Antibody edits against the CRISPR protein Cse2/CasB

The target is Cse2, also called CasB, a subunit of the Cascade complex in type I-E CRISPR systems. The site is a mostly helical surface mixing charged and nonpolar side chains, and the binder is an antibody Fv. All structures and binding outcomes here come from computation, not measurement.

Target sequence: MSGGTYLSFMRDADVRQVLLGWWGDLEINRADRATLRRCRSAGEVALHPAYHRLRRALRGSNSVNSEALAVVAGLLAHVRVDNPGLEFPAQMARPKGEGRGAAVSGLRFRRLLRIEQREDLLGPIIRVVALLGGKANVASLADSVYWWNENTRKRWALAYYENAPEEK

Starting antibody: VH: QVQLVQSGAEVKKPGSSVKVSCKASGYNFTLFIINWVRQAPGQGLEWMGEIDPQDGTTYYNEKFKAKATITADKSTSTAYMELSSLRSEDTAVYYCARRPLFFRKLMDYWGQGTTVTVSS VL: DIQMTQSPSSLSASVGDRVTITCRASQDISKGLNWYQQKPGKAPKLLIYYASILQSGVPSRFSGSGSGTDFTFTISSLQPEDIATYFCQQSYSKPWTFGGGTKVEIK

In silico complex, binder last:
């Protein structure tokens, strides 16, 4: 049963399909993607028609946090390939090659967890997506950023350290 | 599971009207567009129009704009299409079909169809 | 309106044969092209969208390719359950228009 009180990209398959459709259309609407990739803040994202198409598409199912969604939209413009096999924090922990440490170092990961304001995630997460080669679990990233709070940070820590090689 | 269940077959006289229903289940009705497609006997498929159930916004194929009225009821997750001033050439199977809001994928789930027969 | 010209209108092939159907758009539609299967007395079923992406649950013997104006649908090894009429549909601009269909039969 979809249409509950909380928007969830991970739990609500219909909401996830809307998000993935919007994100996938950025391959067709490359000018929209380019514009979103140049945005340096949620405020800049909120000025663009592509963001508002997503916001309108989601408003009928749940109350939508516009600022959270703007950060999500700006970040997703940097994801080129959906990689749904692992949650986003687990993807950060996986080694890029044999015998190597986590794709995102423990130091960088701990710095991410100290970020309290969602808006401040934009820069650091863009860099993480680049470190992952533009591949990310779109729904997991979106859900985590949309609900960026202490509980999300705790779940990220659990997922990261369950999947990371030992640090020196 | 996504399911679209349409109302039963109708036999109508010329000049009358008919209202076909399409009840959606297994997904959030307001997040997807409902389309109507017709198929006359032995013929191909023709797109008639669509409705966004979120706010009732419609878009009609100009060929059918004077013939069809498409509506939706969010509270019952049901879309409707009313055909007016029926003529024998309106005899067809009428399908409802769901599509995502974004155009990359069109009609991913279809109703079973409703046969409308217009005879004197 | 974008016209979709589908060929052939019908074909007969043996089980195991490779079947190819083409669809031509009257203008450039990029990869905005879907393929549907319709069995007698049944609603159409989406097989392929965005020219080449298989819908969930569709067997891998079905494939699509093309971009611009010329598109191809292929069944790599025809099975008895594939007897149906196949339609292309452009998803580039409204009104959404369909090809005339290709009826596939077993010899």
């Amino acid at each position: 049963m979809s249409g509950g009180t909380y928007l969830s990209f991970m739990r609500d398959a219909d909401v996830r399909q809307v998000l993935l459709g919007w994100w996938g259309d950025l391959e067709i609407n490359r000018a929209d993607r380019a514009t979103l990739r140049r945005c340096r803040s949620a405020g800049e994202v909120a000025l663009h028609p592509a963001y508002h198409r997503l916001r309108r598409a989601l408003r009928g199912s749940n109350s939508v946090n516009s600022e959270a969604l703007a950060v999500v939209a700006g970040l997703l413009a940097h994801v080129r390939v959906d990689n749904p096999g692992l949650e986003f924090p687990a993807q950060m922990a996986r080694p890029k090659g044999e015998g190597r440490g986590a794709a995102v170092s423990g130091l960088r990961f701990r710095r991410l967890l100290r970020i309290e304001q969602r808006e401040d995630l934009l820069g650091p997460i863009i860099r993480v997506v680049a470190l992952l080669g533009g591949k990310a679990n779109v729904a997991s990233l979106a859900d985590s950023v949309y609900w960026w709070n202490e509980n999300t940070r705790k779940r990220w820590a659990l997922a990261y350290y369950e999947n990371a090689p030992e640090e020196k | 599971q996504v399911q679209l269940v349409q109302s039963g077959a109708e036999v109508k006289k010329p000049g009358s009207s008919v209202k076909v229903s399409c009840k959606a289940s297994g997904y959030n009705f307001t997040l997807f567009i409902i389309n109507w497609v017709r198929q006359a006997p032995g013929q191909g498929l023709e797109w008639m129009g669509e409705i966004d159930p979120q706010d009732g916004t419609t878009y009609y194929n100009e060929k059918f704009k004077a013939k069809a009225t498409i509506t939706a009821d969010k509270s019952t997750s049901t879309a409707y299409m009313e055909l007016s001033s029926l003529r024998s050439e309106d005899t067809a199977v009428y399908y409802c079909a769901r599509r995502p809001l974004f155009f990359r994928k069109l009609m991913d789930y279809w109703g079973q169809g409703t046969t409308v027969t217009v005879s004197s | 309106d974008i016209q979709m010209t589908q060929s052939p209108s019908s074909l007969s092939a043996s089980v195991g044969d490779r079947v190819t159907i083409t669809c031509r758009a009257s203008q450039d539609i990029s990869k905005g092209l879907n393929w549907y299967q319709q069995k007698p007395g049944k609603a159409p079923k989406l097989l392929i969208y965005y020219a080449s992406i298989l819908q969930s649950g569709v067997p891998s013997r079905f494939s699509g390719s093309g971009s611009g104006t010329d598109f191809t649908f292929t069944i790599s090894s025809l099975q008895p359950e594939d007897i149906a009429t196949y339609f292309c549909q452009q998803s580039y601009s409204k009104p959404w228009t369909f090809g005339g269909g290709t009826k596939v039969e077993i010899k």

Numbering runs sequentially along each chain, without an antibody numbering scheme. The site takes in helical target residues from D14 to I28 and from R53 to L58, plus G60 and S61 in a loop. Each mutant is compared with the parent, meaning the best design so far.

Heavy L to A at position 31 is predicted to be harmful. In the parent, this CDR-H1 leucine rests against target D14, V15 and V18, while the mutant has no reliable pose. Alanine is probably too short to cover the valines.

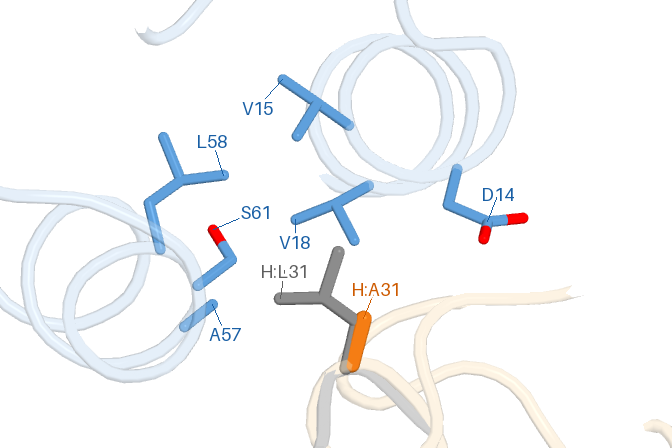
Heavy L to A at position 31, overlaid on the parent's pose near target D14, V15 and V18, with the old side chain gray, the new one orange and target residues blue. In every panel, a dashed line is a polar contact in that particular model; the description keeps to bonds found in a majority of the models.

The calculation disfavors heavy P to D at position 100. The proline, in CDR-H3, only grazes target Q17, and with aspartate the complex cannot be placed confidently. Proline restricts the backbone, so its likely contribution is to the shape of the loop.

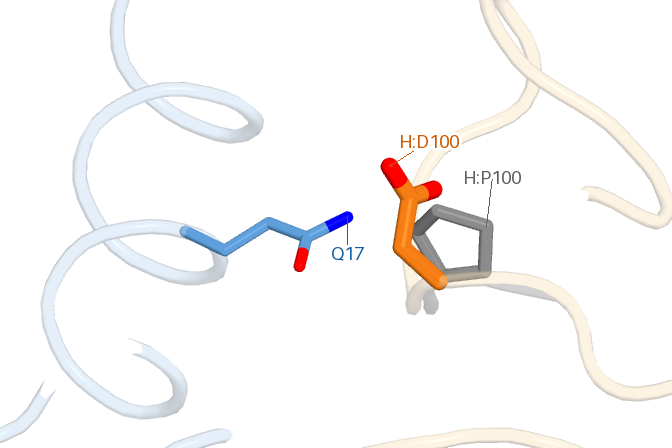
Heavy P to D at position 100, overlaid on the parent's pose near target Q17.

A mutant combining heavy F to G at position 102 with heavy R to F at position 104 is predicted to bind worse. Heavy F102 lies against target G21, W22, D25, R53 and A57, and heavy R104 against target G24. No dependable pose remains. Losing the ring that spans the helices is a plausible cause, but the edits are not separated.

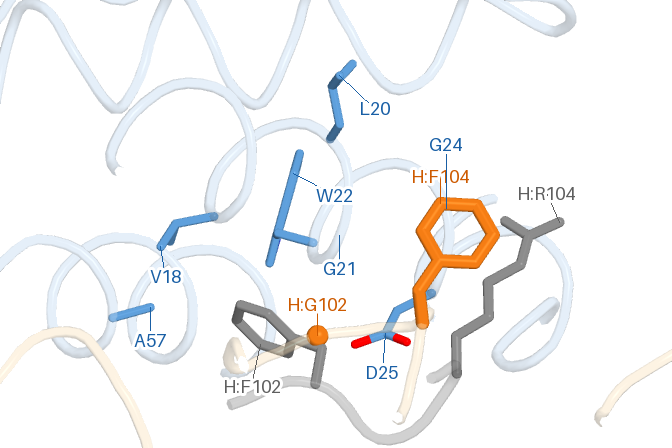
Heavy F to G at position 102 and R to F at position 104, with target G21, W22, G24, D25 and A57.

Heavy N to G at position 28 is disfavored by the calculation. The asparagine leans on target D14 and makes a backbone hydrogen bond to it, whereas the mutant's placement is uncertain. Glycine could in principle keep that bond, so lost side-chain contact or a looser CDR-H1 may be responsible.

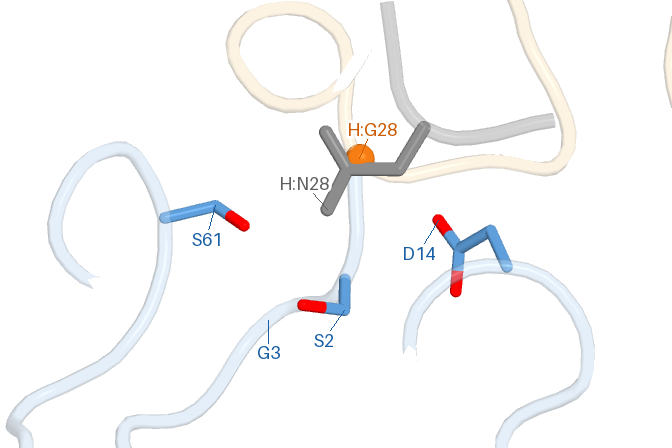
Heavy N to G at position 28, with target D14 and S61.

Together, heavy Y to N at position 27 and heavy R to F at position 98 are predicted to be harmful. Both original residues brush target D14, and the arginine also brushes Q17. Without a trustworthy pose, the loss could reflect a missing ring under CDR-H1, a missing positive charge near D14, or both.

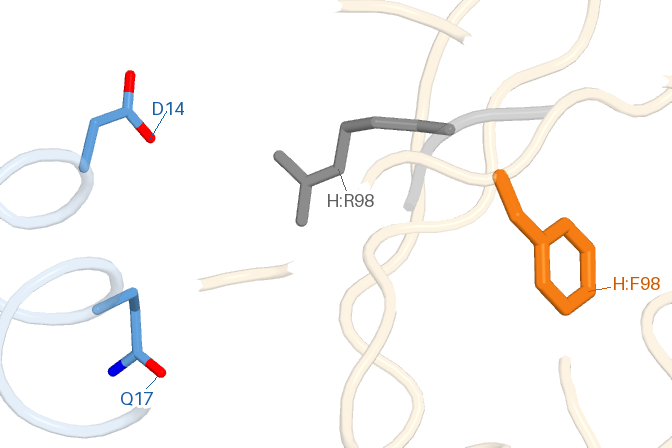
Heavy R to F at position 98, with target D14 and Q17.

Light Q to R at position 55 is predicted to be helpful, and this mutant becomes the parent. Neither side chain holds a contact with the target, but the CDR-H3 contacts shift. Heavy F103 settles against target G24, D25 and I28, while heavy F102 lets go of D25 and heavy R104 of G24. The benefit seems to be indirect, perhaps through the seating of that loop.

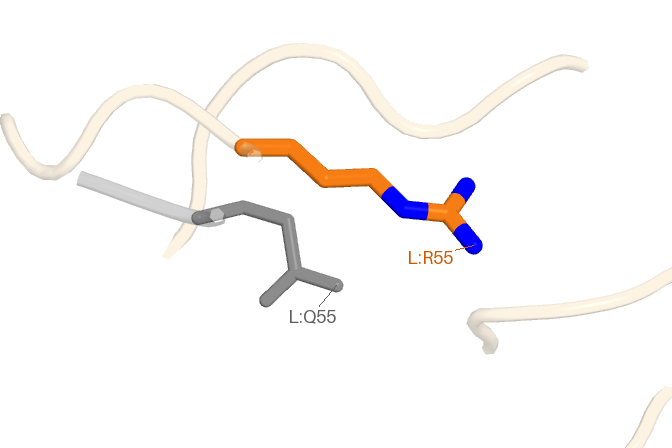
Light Q to R at position 55, with no target residue close enough to draw.

With heavy L to P at position 106, the antibody is predicted to bind much worse. The leucine has no lasting target contact, yet the proline mutant lacks a convincing pose. Proline removes a backbone NH and limits backbone angles, which may distort the base of CDR-H3.

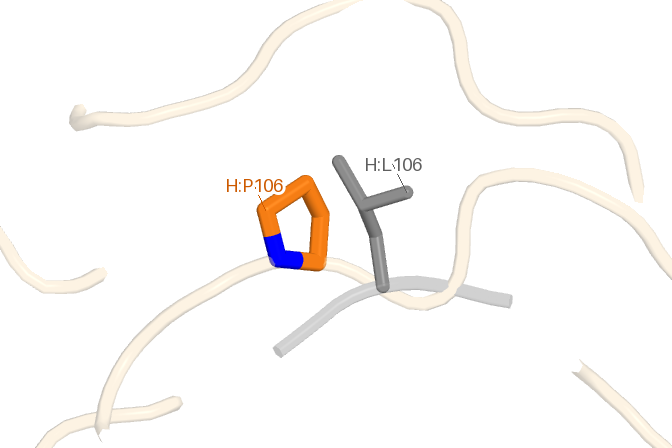
Heavy L to P at position 106, with no target residue close enough to draw.

Heavy F to L at position 32 is strongly disfavored by the calculation. The phenylalanine sits against target D14 and Q17, and leucine yields no reliable placement. Since leucine is also nonpolar, the size and flat face of the ring probably matter.

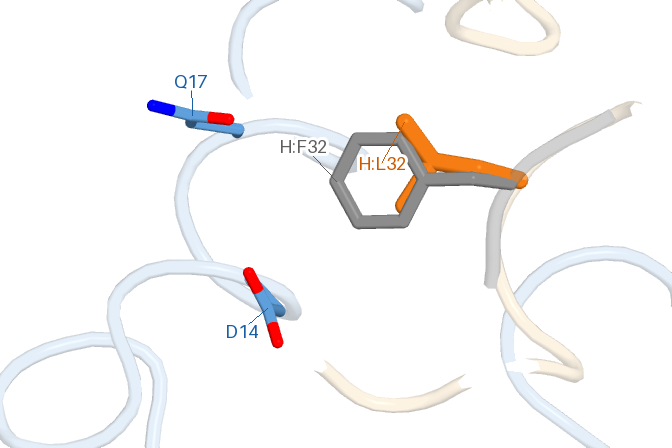
Heavy F to L at position 32, with target D14 and Q17.

Heavy Y to H at position 27 is predicted to be very harmful. Tyrosine makes only glancing contact with target D14, and the histidine mutant's pose is unresolved. So light a contact hardly explains the drop, which suggests that the larger ring supports CDR-H1 itself.

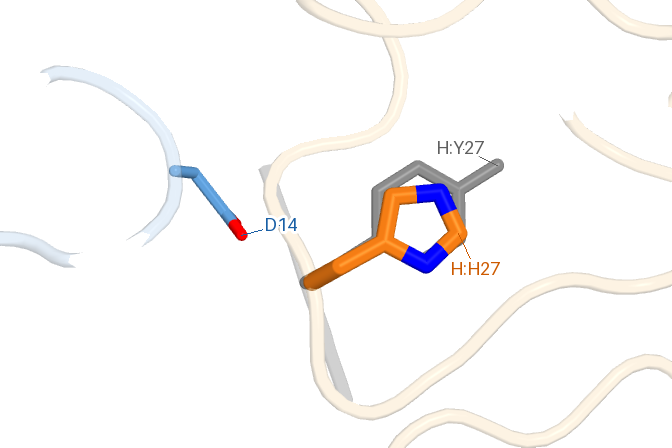
Heavy Y to H at position 27, with target D14.

The calculation strongly favors heavy D to K at position 52, which is carried forward. Neither residue at this CDR-H2 position engages the target steadily, and the only noted change is that heavy Q54 loses a hydrogen bond to the backbone of target G60. The contacts do not explain the gain.

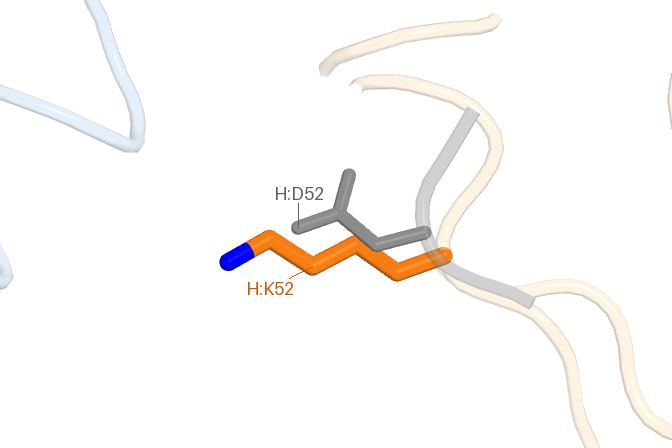
Heavy D to K at position 52, with no target residue close enough to draw.

Heavy F to Y at position 32 is predicted to be harmless but no improvement, so the parent keeps phenylalanine. Tyrosine stays against target D14 and adds a hydrogen bond to it, but gives up the contact with Q17. This looks like an even trade and, alongside the leucine mutant, points to a preference for an aromatic ring.

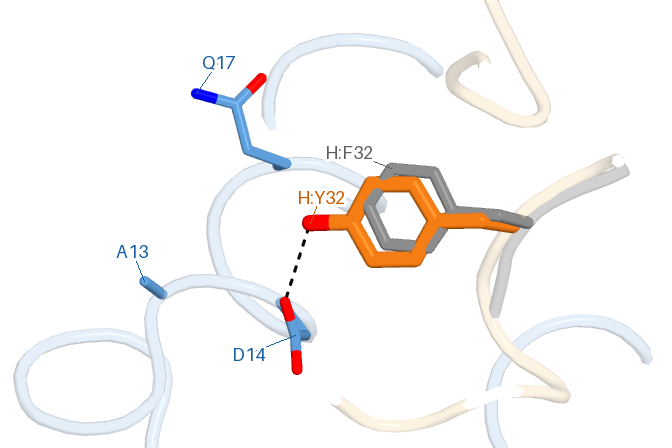
Heavy F to Y at position 32, with target A13, D14 and Q17.

Heavy Q to R at position 54 is predicted to bind much worse. The glutamine hydrogen bonds to the backbone of target R56 and lies against G60. Arginine keeps the bond but rests on R56 instead, bringing its charge close to both R56 and R59, and heavy N28 stops leaning on target D14. Repulsion between positive charges is the likely problem.

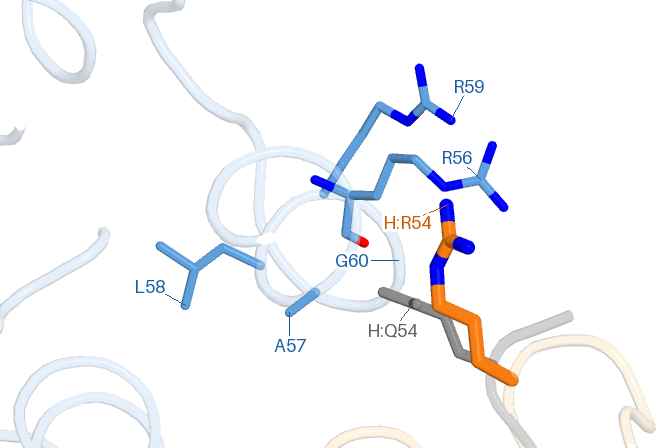
Heavy Q to R at position 54, with target R56, R59 and G60.

Heavy Q to G at position 54 is favored by the calculation and joins the parent. The glutamine's contacts with target R56 and G60 disappear, while over in CDR-H3, heavy K105 gains a salt bridge to target D25. Removing a long side chain may let the antibody settle more comfortably, which would also fit the arginine result.

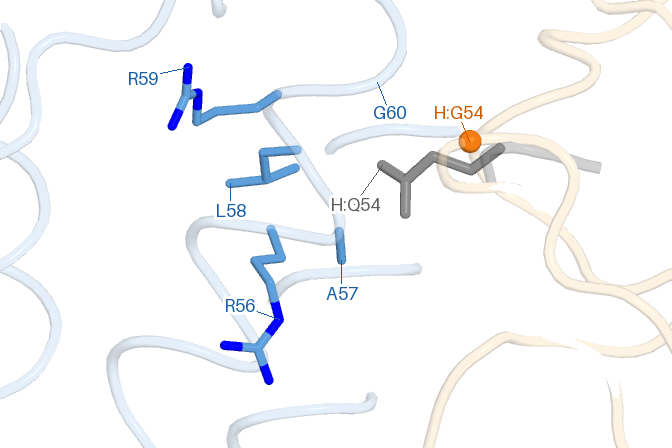
Heavy Q to G at position 54, with target residues R56 through G60.

The calculation strongly disfavors heavy Y to R at position 27. Where tyrosine only skims target D14, arginine hydrogen bonds to target T5 and makes a backbone hydrogen bond with S61. Heavy R98 gains a salt bridge to target D14. Heavy N28 trades its backbone bond to D14 and its bond to S61 for other hydrogen bonds to D12 and D14, and heavy F32 leaves target Q17. The new polar contacts apparently do not pay for rearranging CDR-H1, consistent with tyrosine holding that loop in shape.

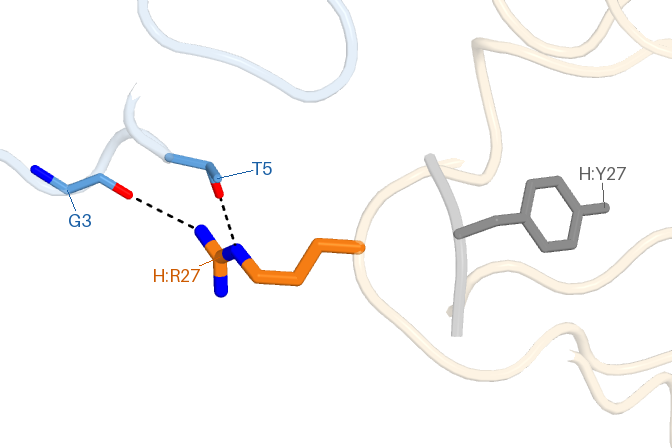
Heavy Y to R at position 27, with the parent overlaid on the mutant's pose near target G3 and T5.

A mutant with heavy L to I at position 101 and heavy M to F at position 107 is predicted to bind better, and both edits are kept. Leucine touches target V18 and A57, while isoleucine touches only A57. Neither residue at 107 has a persistent target contact. Better packing within the antibody is possible, but the contacts show no reason for the gain, and neither edit can be credited alone.

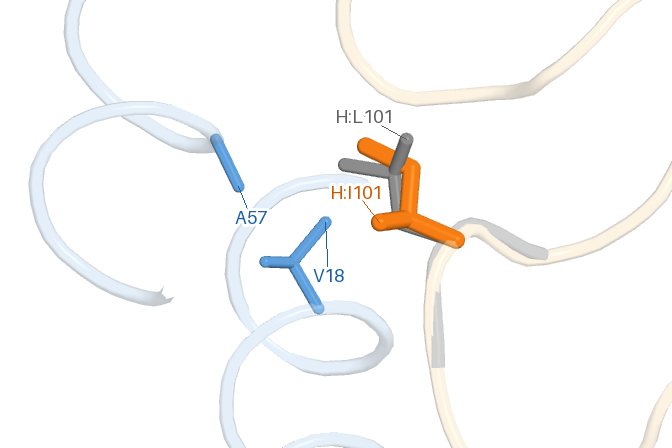
Heavy L to I at position 101, with target V18 and A57.

Heavy R to P at position 104 is predicted to be helpful and is retained. The arginine has no steady target contact in this parent, and neither does proline. Heavy F102 regains target D25, while heavy T30 loses contact with target S61. Proline may stiffen the tip of CDR-H3 in a shape that presents the neighboring phenylalanines well.

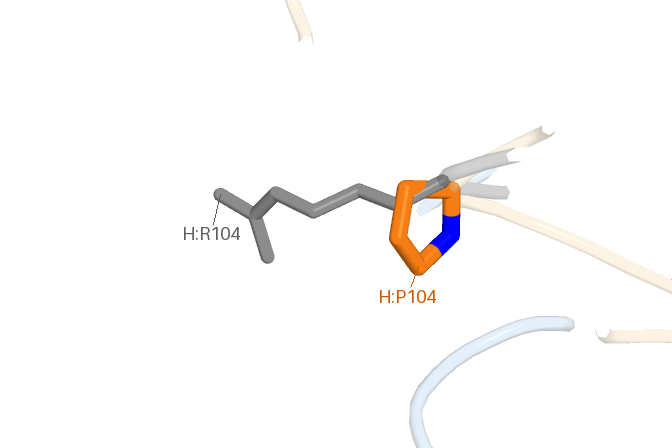
Heavy R to P at position 104, with no target residue close enough to draw.

The best design overall carries light R55 and heavy K52, G54, I101, P104 and F107. It is predicted to bind much better than the starting antibody, with a confidently modelled interface.

Final antibody: VH: QVQLVQSGAEVKKPGSSVKVSCKASGYNFTLFIINWVRQAPGQGLEWMGEIKPGDGTTYYNEKFKAKATITADKSTSTAYMELSSLRSEDTAVYYCARRPIFFPKLFDYWGQGTTVTVSS VL: DIQMTQSPSSLSASVGDRVTITCRASQDISKGLNWYQQKPGKAPKLLIYYASILRSGVPSRFSGSGSGTDFTFTISSLQPEDIATYFCQQSYSKPWTFGGGTKVEIK

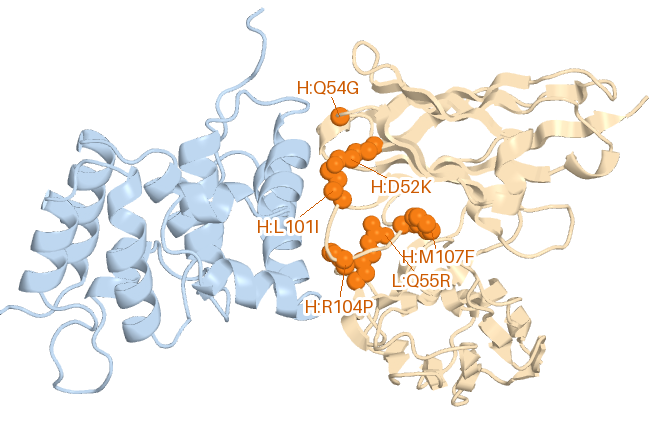
The final complex, with the target pale blue, the antibody pale orange and side chains that differ from the start as orange spheres.

The predictions favor an interface carried by heavy CDR-H1 and CDR-H3. Around target D14, they favor heavy N28 for its hydrogen bonds to D14 and S61, a nonpolar side chain the size of heavy L31 over V15 and V18, and an aromatic ring at heavy 32. In the favored CDR-H3, F102 spans target V18, G21, W22, D25, R53, L54 and A57, with I101 beside it on A57 and F103 against G21, D25 and I28. Opposite charges pair heavy K105 with target D25 and heavy D55 with target R56, although these pairs are not tested directly.

Residues with little or no target contact matter too. The calculation favors keeping heavy Y27, P100 and L106, and adopting heavy K52, G54 and P104 and light R55. It disfavors trimming the CDR-H1 contact residues, putting proline at heavy 106, and placing arginine at heavy 54 beside target R56 and R59. Extra hydrogen bonds alone do not make a mutant predicted to bind better.